Mutational study of a minibinder against a fungal ABM domain-containing protein

The target was an ABM domain-containing protein from Botryosphaeriaceae.

Target sequence: MSGVTVIAVITPKAEHKAVALEGFSRLAAEVEKNEPDCTVFRIHETEEGEFVIFQQYKTKAAWEAHQNSEYSKKARASSEAAGGLAKEPSVKVFSSTGTAGFGPR

Starting binder sequence: MPKLSRSALRRIRADVRRYADEYGLDGSQRRKFLKLVKVLINAAWFWAFFSDDDDEESILETASRLLREFARQLAREARRQ

The two are predicted to dock like this:
Amino acid sequence: MSGVTVIAVITPKAEHKAVALEGFSRLAAEVEKNEPDCTVFRIHETEEGEFVIFQQYKTKAAWEAHQNSEYSKKARASSEAAGGLAKEPSVKVFSSTGTAGFGPR
Amino acid sequence: MPKLSRSALRRIRADVRRYADEYGLDGSQRRKFLKLVKVLINAAWFWAFFSDDDDEESILETASRLLREFARQLAREARRQ
């Protein structure tokens, strides 16, 4: 009855990767400044050049507020308008299975 | 449809010419460069509206850095071919 975890996978074309990363960095700064109920927002990259944005929110409402913010909408539009995605973004929203597994050490 | 100022666009065009010359891009490479420049200009437009703290000068400095990197990458691709 904890918060919500989100994984977004965004795959830019190789030549657009630097612009995409700059955009994600700017988005992360806005989230850190404006969304105290987003407790994790971290950009990762696979060896294949996909960006994986791992996010945690205290509540589903916090996640919905993030989705509806103007800067989040603009960030998504920027990714698409860059003409630069190699494939459709994949977004998974999920919750903990309870006590299975472990957290940070 | 938000746009960068005319002054900002002039600086971007000047940087495009400067970096294309600096890295010796040929006609084919310059055409590819201009496609990347269009992508960057569109992205910079969105960045301008993300944060109250960002100003046009900060965005232009970022854009200049990325433009130079694009030109460098295009020149490196030619050497590998």

All structures and outcomes reported here were predicted by computation, and none was measured in an experiment.

The first mutant carried Val39Ile in the binder's second helix, where valine had rested against target His16. It was predicted to bind more tightly than the starting design and became the current lead. Isoleucine kept that contact and reached target Glu15 and Val19, while binder Leu40 also met Val19. The added carbon probably filled spare room at the interface.

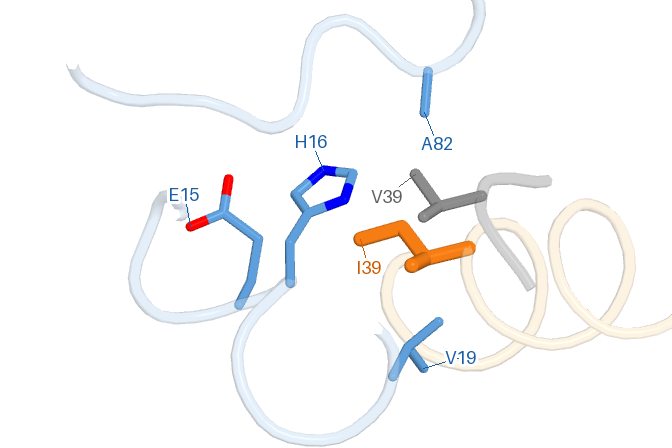
Val39Ile beside target Glu15, His16, Val19 and Ala82, with the old side chain gray, the new one orange and target residues blue. Here and below, any dashes link polar atoms that lie close in one sampled model; some don't hold up in repeat predictions, and the text doesn't count them.

Phe49Gly/Asp53Tyr/Leu66Gln altered the second helix, the following loop and the third helix. Phe49 had contacted target Lys74, Asp53 had formed a salt bridge with target Lys33, and Leu66 had touched target Glu22. The calculation strongly disfavored this mutant. No reliable pose emerged, and the loss of nonpolar packing could not be separated from the loss of a charge pair.

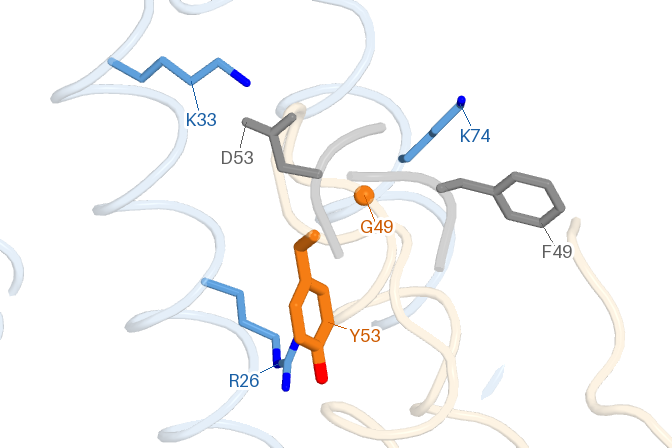
Asp53Tyr and Phe49Gly overlaid on the earlier pose, with target Arg26, Lys33 and Lys74.

Ser51Asp replaced a loop serine that hydrogen-bonded to target Glu30. Predicted affinity was far lower, and the binder could not be placed with confidence. Aspartate presumably turned a hydrogen bond into repulsion between negative charges.

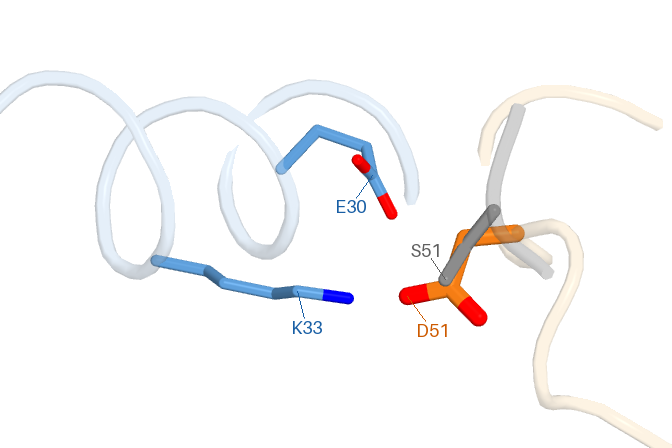
Ser51Asp superimposed on the earlier pose, near target Glu30 and Lys33.

Phe50Arg exchanged a second-helix ring that lay against target Arg26, Lys74 and Ala75. This mutant scored far below the current lead and had no dependable binding mode. A positive charge was probably ill suited to a partly nonpolar site flanked by arginine and lysine.

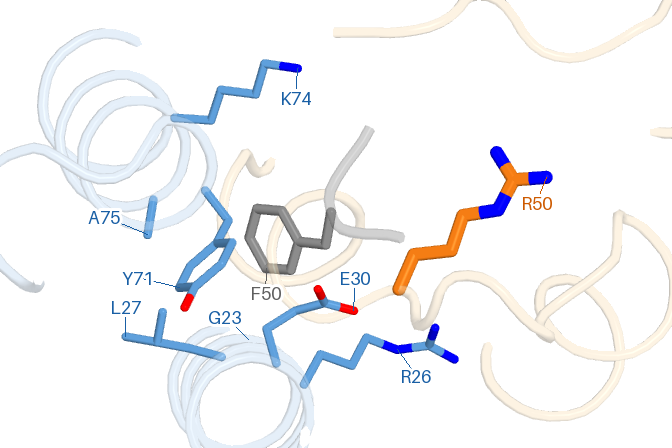
Phe50Arg overlaid on the earlier pose, among target residues including Arg26, Lys74 and Ala75.

Ile39Phe changed the residue nestled against target Glu15, His16 and Val19. The result was a much poorer predicted binder, whose position on the target was uncertain. The space that accommodated valine and isoleucine was probably too tight for a rigid aromatic ring.

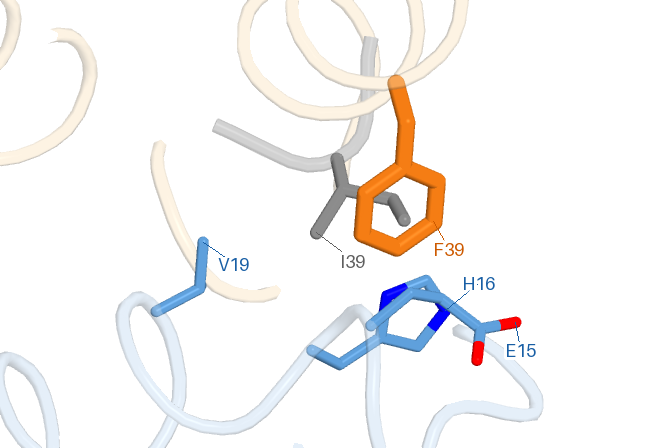
Ile39Phe with target Glu15, His16 and Val19.

Arg13His/Phe50Met combined a first-helix position lacking stable target contact with the ring beside target Arg26, Lys74 and Ala75. The calculation favored the pair, and both mutations were carried forward. His13 stayed off the interface, whereas Met50 lay against target Arg26 and Leu27. A flexible, uncharged side chain may have fitted better between the target's helices, although neither mutation was tested alone.

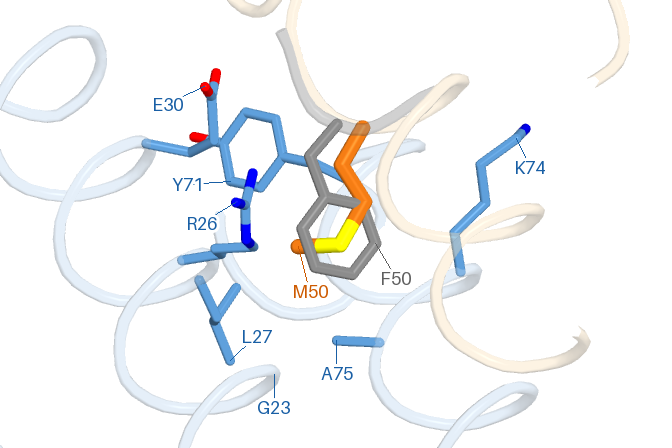
Phe50Met among target residues including Arg26, Leu27, Lys74 and Ala75.

In Trp47His/Met50Tyr/Asp54Tyr, every replaced residue had contacted target Arg26. Second-helix Trp47 had also covered target Glu22 and Gly23, Met50 had touched target Leu27, and loop residue Asp54 had supplied a salt bridge. Binding was predicted to be far weaker, with no credible pose. Reduced ring area, crowding at position 50 or the missing charge could each have contributed.

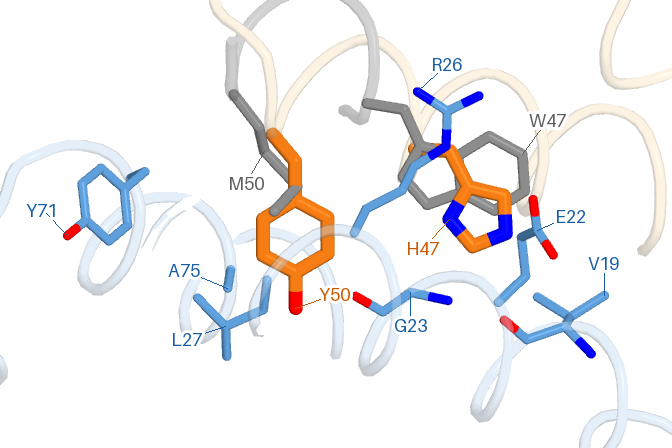
Met50Tyr and Trp47His with target residues including Glu22, Gly23, Arg26 and Leu27.

Asn42Phe/Phe46Gly/Phe49Asp remodeled one stretch of the second helix. Asn42 had only grazed target Ala81, Phe46 had leaned on target Ala77 and Ser78, and Phe49 on target Lys74. This mutant scored above the current lead and replaced it. Phe42 covered target Ala81 and Ala82, Gly46 merely brushed Ser78, and Asp49 formed both a salt bridge and a backbone hydrogen bond with Lys74. The relocated ring and the complementary charge plausibly helped, but their individual effects were unresolved.

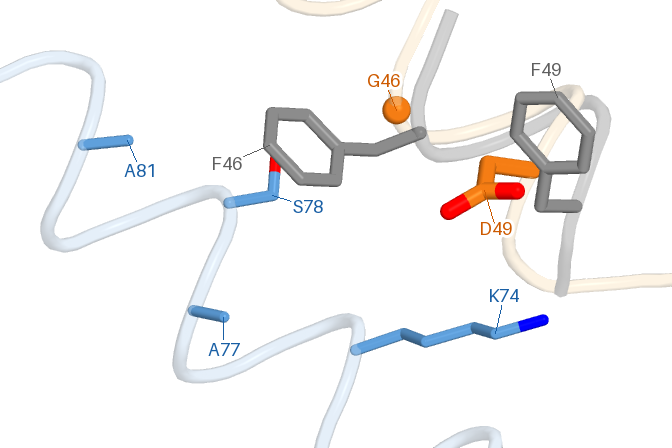
Phe46Gly and Phe49Asp with target Lys74, Ala77, Ser78 and Ala81.

Trp47Phe shrank the ring that now spanned target Val19, Glu22, Gly23 and Arg26. It was heavily disfavored by the calculation, which found no convincing pose. Tryptophan's broader face was probably needed over this part of the target helix, where glycine leaves a shallow hollow.

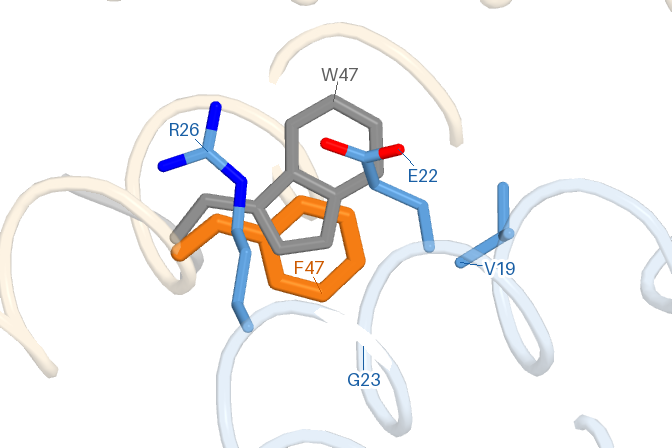
Trp47Phe against target Val19, Glu22, Gly23 and Arg26.

Phe42Asp/Ala43Val/Arg65Gln changed the ring on target Ala81 and Ala82, its neighbor on target Val19, and a third-helix arginine paired with target Glu22. Predicted affinity fell sharply. Val43 still touched Val19, but neither Asp42 nor Gln65 held a lasting contact. Losing nonpolar cover and a salt bridge together was a likely cause, though crowding by valine could not be excluded.

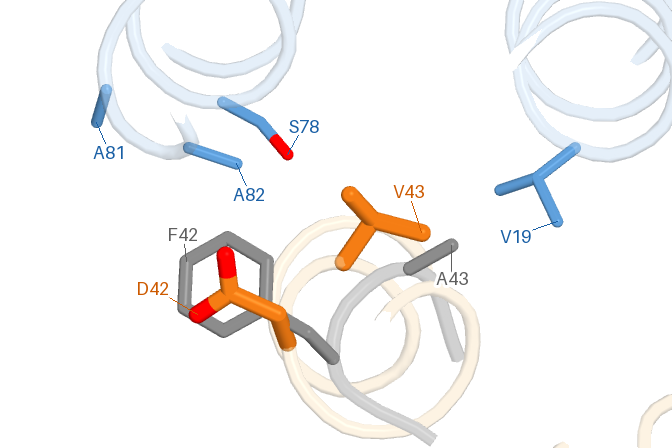
Phe42Asp and Ala43Val with target Val19, Ser78, Ala81 and Ala82.

Leu40Val shortened a second-helix side chain that rested on target Val19. The mutant was a better predicted binder and became the current lead. Val40 made only marginal contact with Val19, binder Trp47 left target Gly23, and the salt bridge from binder Asp49 to target Lys74 disappeared. These losses did not explain the gain.

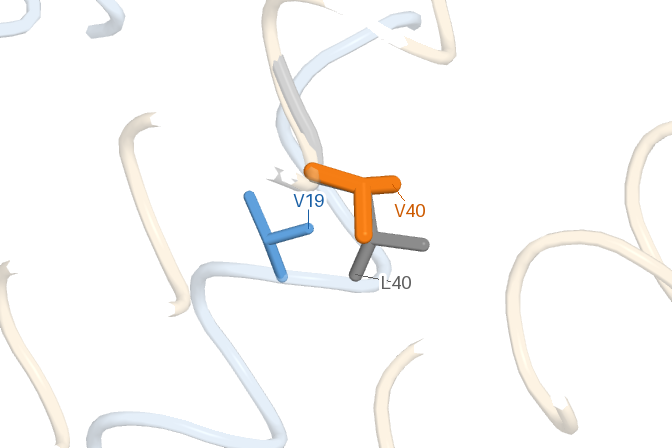
Leu40Val next to target Val19.

Trp47Phe was then applied to this background, in which tryptophan covered target Val19, Glu22 and Arg26. It scored far below the current lead. Phenylalanine touched the same residues and target Gly23, but binder Asp53 lost its salt bridge to target Lys33, and binder Arg65 approached the like-charged target Arg26. The smaller ring may have shifted the binder, at a cost that a new salt bridge from binder Asp52 to target Lys74 did not offset.

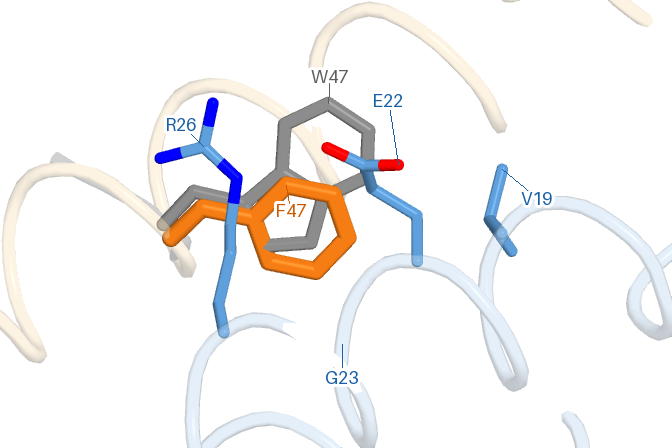
Trp47Phe with target Val19, Glu22, Gly23 and Arg26.

Lys35His altered a second-helix residue that had no persistent contact with the target. Predicted affinity was essentially unchanged, and the mutation was not kept. Histidine only skimmed target Glu15, consistent with a peripheral position.

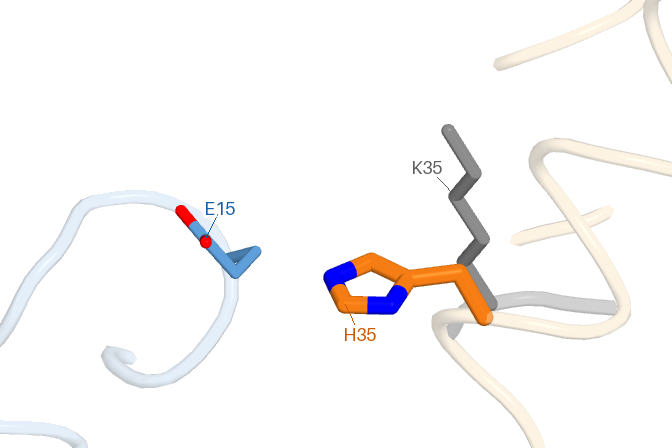
Lys35His near target Glu15.

Leu36Arg replaced the adjacent leucine, which lay against target Glu15. The mutant was predicted to bind far more weakly and yielded no trustworthy pose. Although arginine could in principle pair with glutamate, leucine's compact nonpolar shape probably mattered more, either at the interface or within the binder's fold.

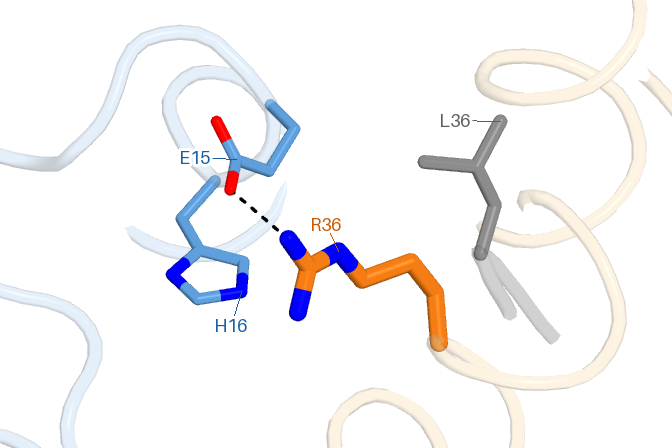
Leu36Arg beside target Glu15 and His16.

Ser58Asn enlarged a third-helix residue in slight contact with target Arg26. The calculation disfavored it by a wide margin. Asn58 made no stable contact, binder Thr62 lost its hold on target Glu22 and Arg26, and binder Asp53 parted from target Lys33. Binder Arg65 again came close to Arg26, suggesting that the larger side chain had displaced the surrounding polar network.

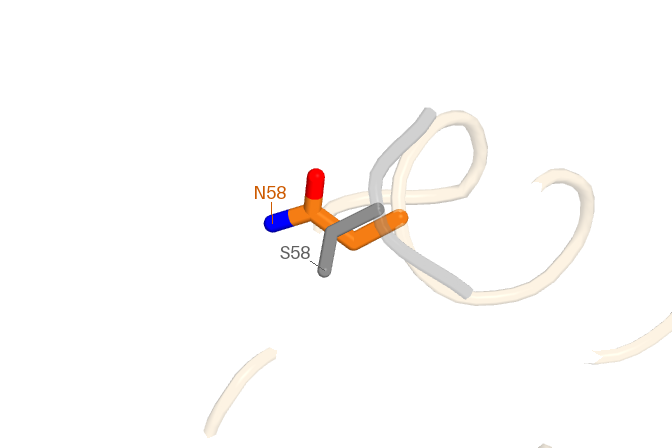
Ser58Asn with the earlier binder overlaid on the new pose and no target residue near enough to be drawn.

Val40Leu/Asp54Lys changed the valine at the edge of target Val19 and the loop aspartate paired with target Arg26. It scored about level with the current lead, which was retained. Leu40 regained packing on Val19, Lys54 had no regular partner, and binder Ser58 formed hydrogen bonds to Arg26. These bonds may have compensated for the missing salt bridge.

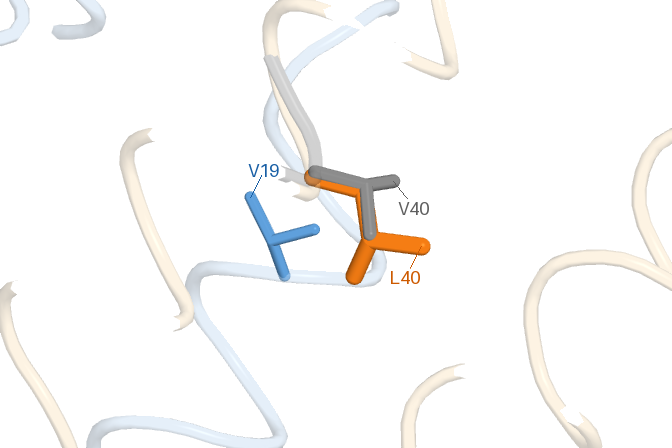
Val40Leu next to target Val19.

Phe70His replaced a third-helix ring that sat on target Ala18. This made a much poorer predicted binder. Histidine made only glancing contact with target Glu15 and Ala18, and new packing by binder Leu66 on target Val19 and Glu22 did not make up the difference. The smaller, more polar ring probably covered this nonpolar spot less well.

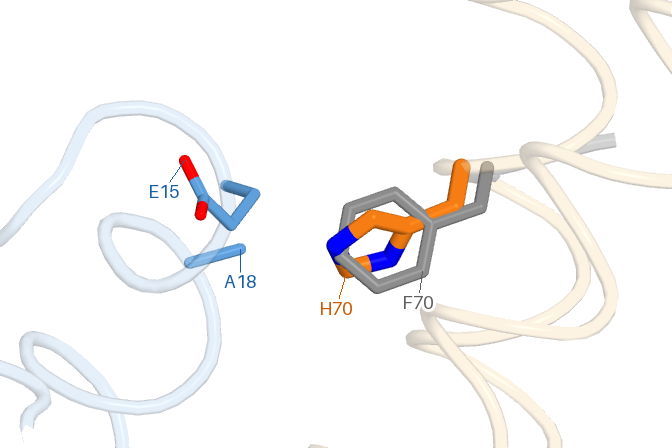
Phe70His with target Glu15 and Ala18.

Val40Met lengthened the side chain that lightly touched target Val19. Predicted affinity was much lower. Methionine packed against Val19 and the salt bridge between binder Asp49 and target Lys74 returned, so the contacts did not account for the decline. Together with the leucine mutants, this suggested that extra reach at position 40 brought no benefit.

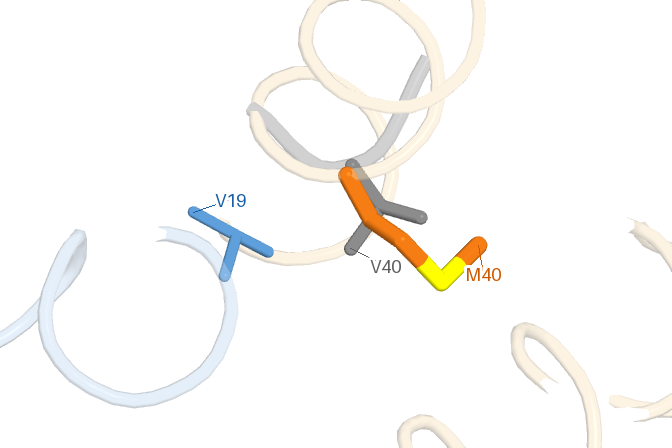
Val40Met beside target Val19.

Lys35His/Trp47Phe/Asp55Thr changed the tryptophan on target Val19, Glu22 and Arg26, along with a helix residue and a loop residue that had no consistent target partners. The mutant scored far below the current lead. His35 and Thr55 remained unengaged, while Phe47 touched target Glu22, Gly23 and Arg26 but not Val19. Given the single-mutant results, Trp47Phe was the likeliest cause.

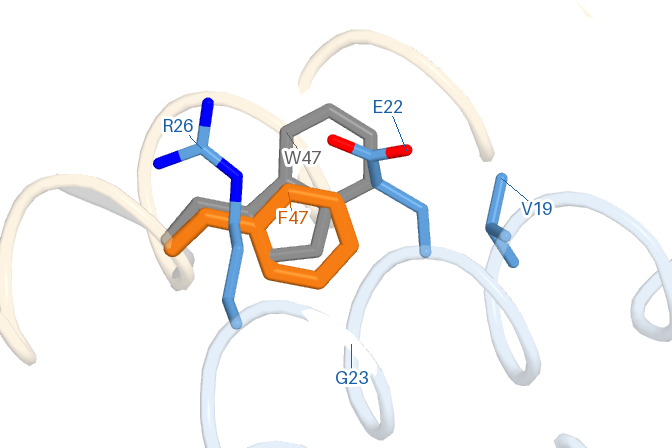
Trp47Phe over target Val19, Glu22, Gly23 and Arg26.

The best design overall carried Arg13His/Val39Ile/Leu40Val/Asn42Phe/Phe46Gly/Phe49Asp/Phe50Met. It had a confidently modelled interface and was predicted to bind far more tightly than the starting design.

Final binder sequence: MPKLSRSALRRIHADVRRYADEYGLDGSQRRKFLKLVKIVIFAAWGWADMSDDDDEESILETASRLLREFARQLAREARRQ

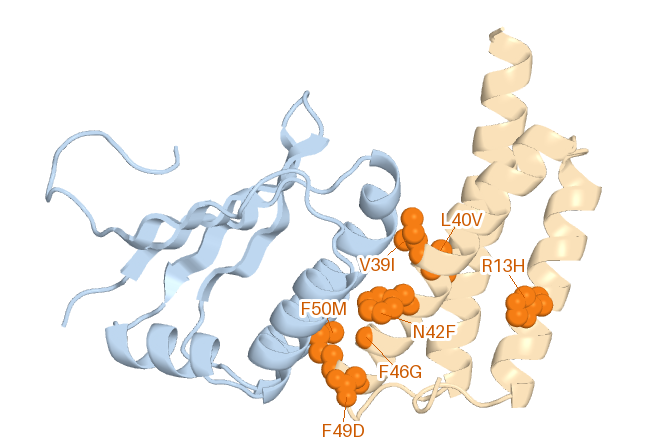
The final complex, with the target pale blue, the binder pale orange and side chains that differ from the start shown as orange spheres.

Overall, the predictions favored closely fitted nonpolar side chains on the target's helical face. The clearest preferences were tryptophan at binder position 47 over target Val19, Glu22 and Arg26, leucine at 36 and isoleucine at 39 near target Glu15, and phenylalanine at 70 on target Ala18. Valine was preferred at 40. Met50 between the target helices, Phe42 on target Ala81 and Ala82, and Asp49 beside target Lys74 were favored only as parts of combined mutations.

Around this core, the predictions favored small hydroxyl side chains at binder positions 51 and 58, near target Glu30 and Arg26. The best design also paired binder Asp53 with target Lys33, binder Arg65 with target Glu22, and binder Asp54 and Thr62 with target Arg26, although the Asp54 salt bridge appeared replaceable. The calculations argued against a smaller ring at 47, a polar ring at 70, an aromatic at 39, methionine at 40, arginine at 36 or 50, and a negative charge at 51. Additional contacts alone did not reliably raise predicted affinity.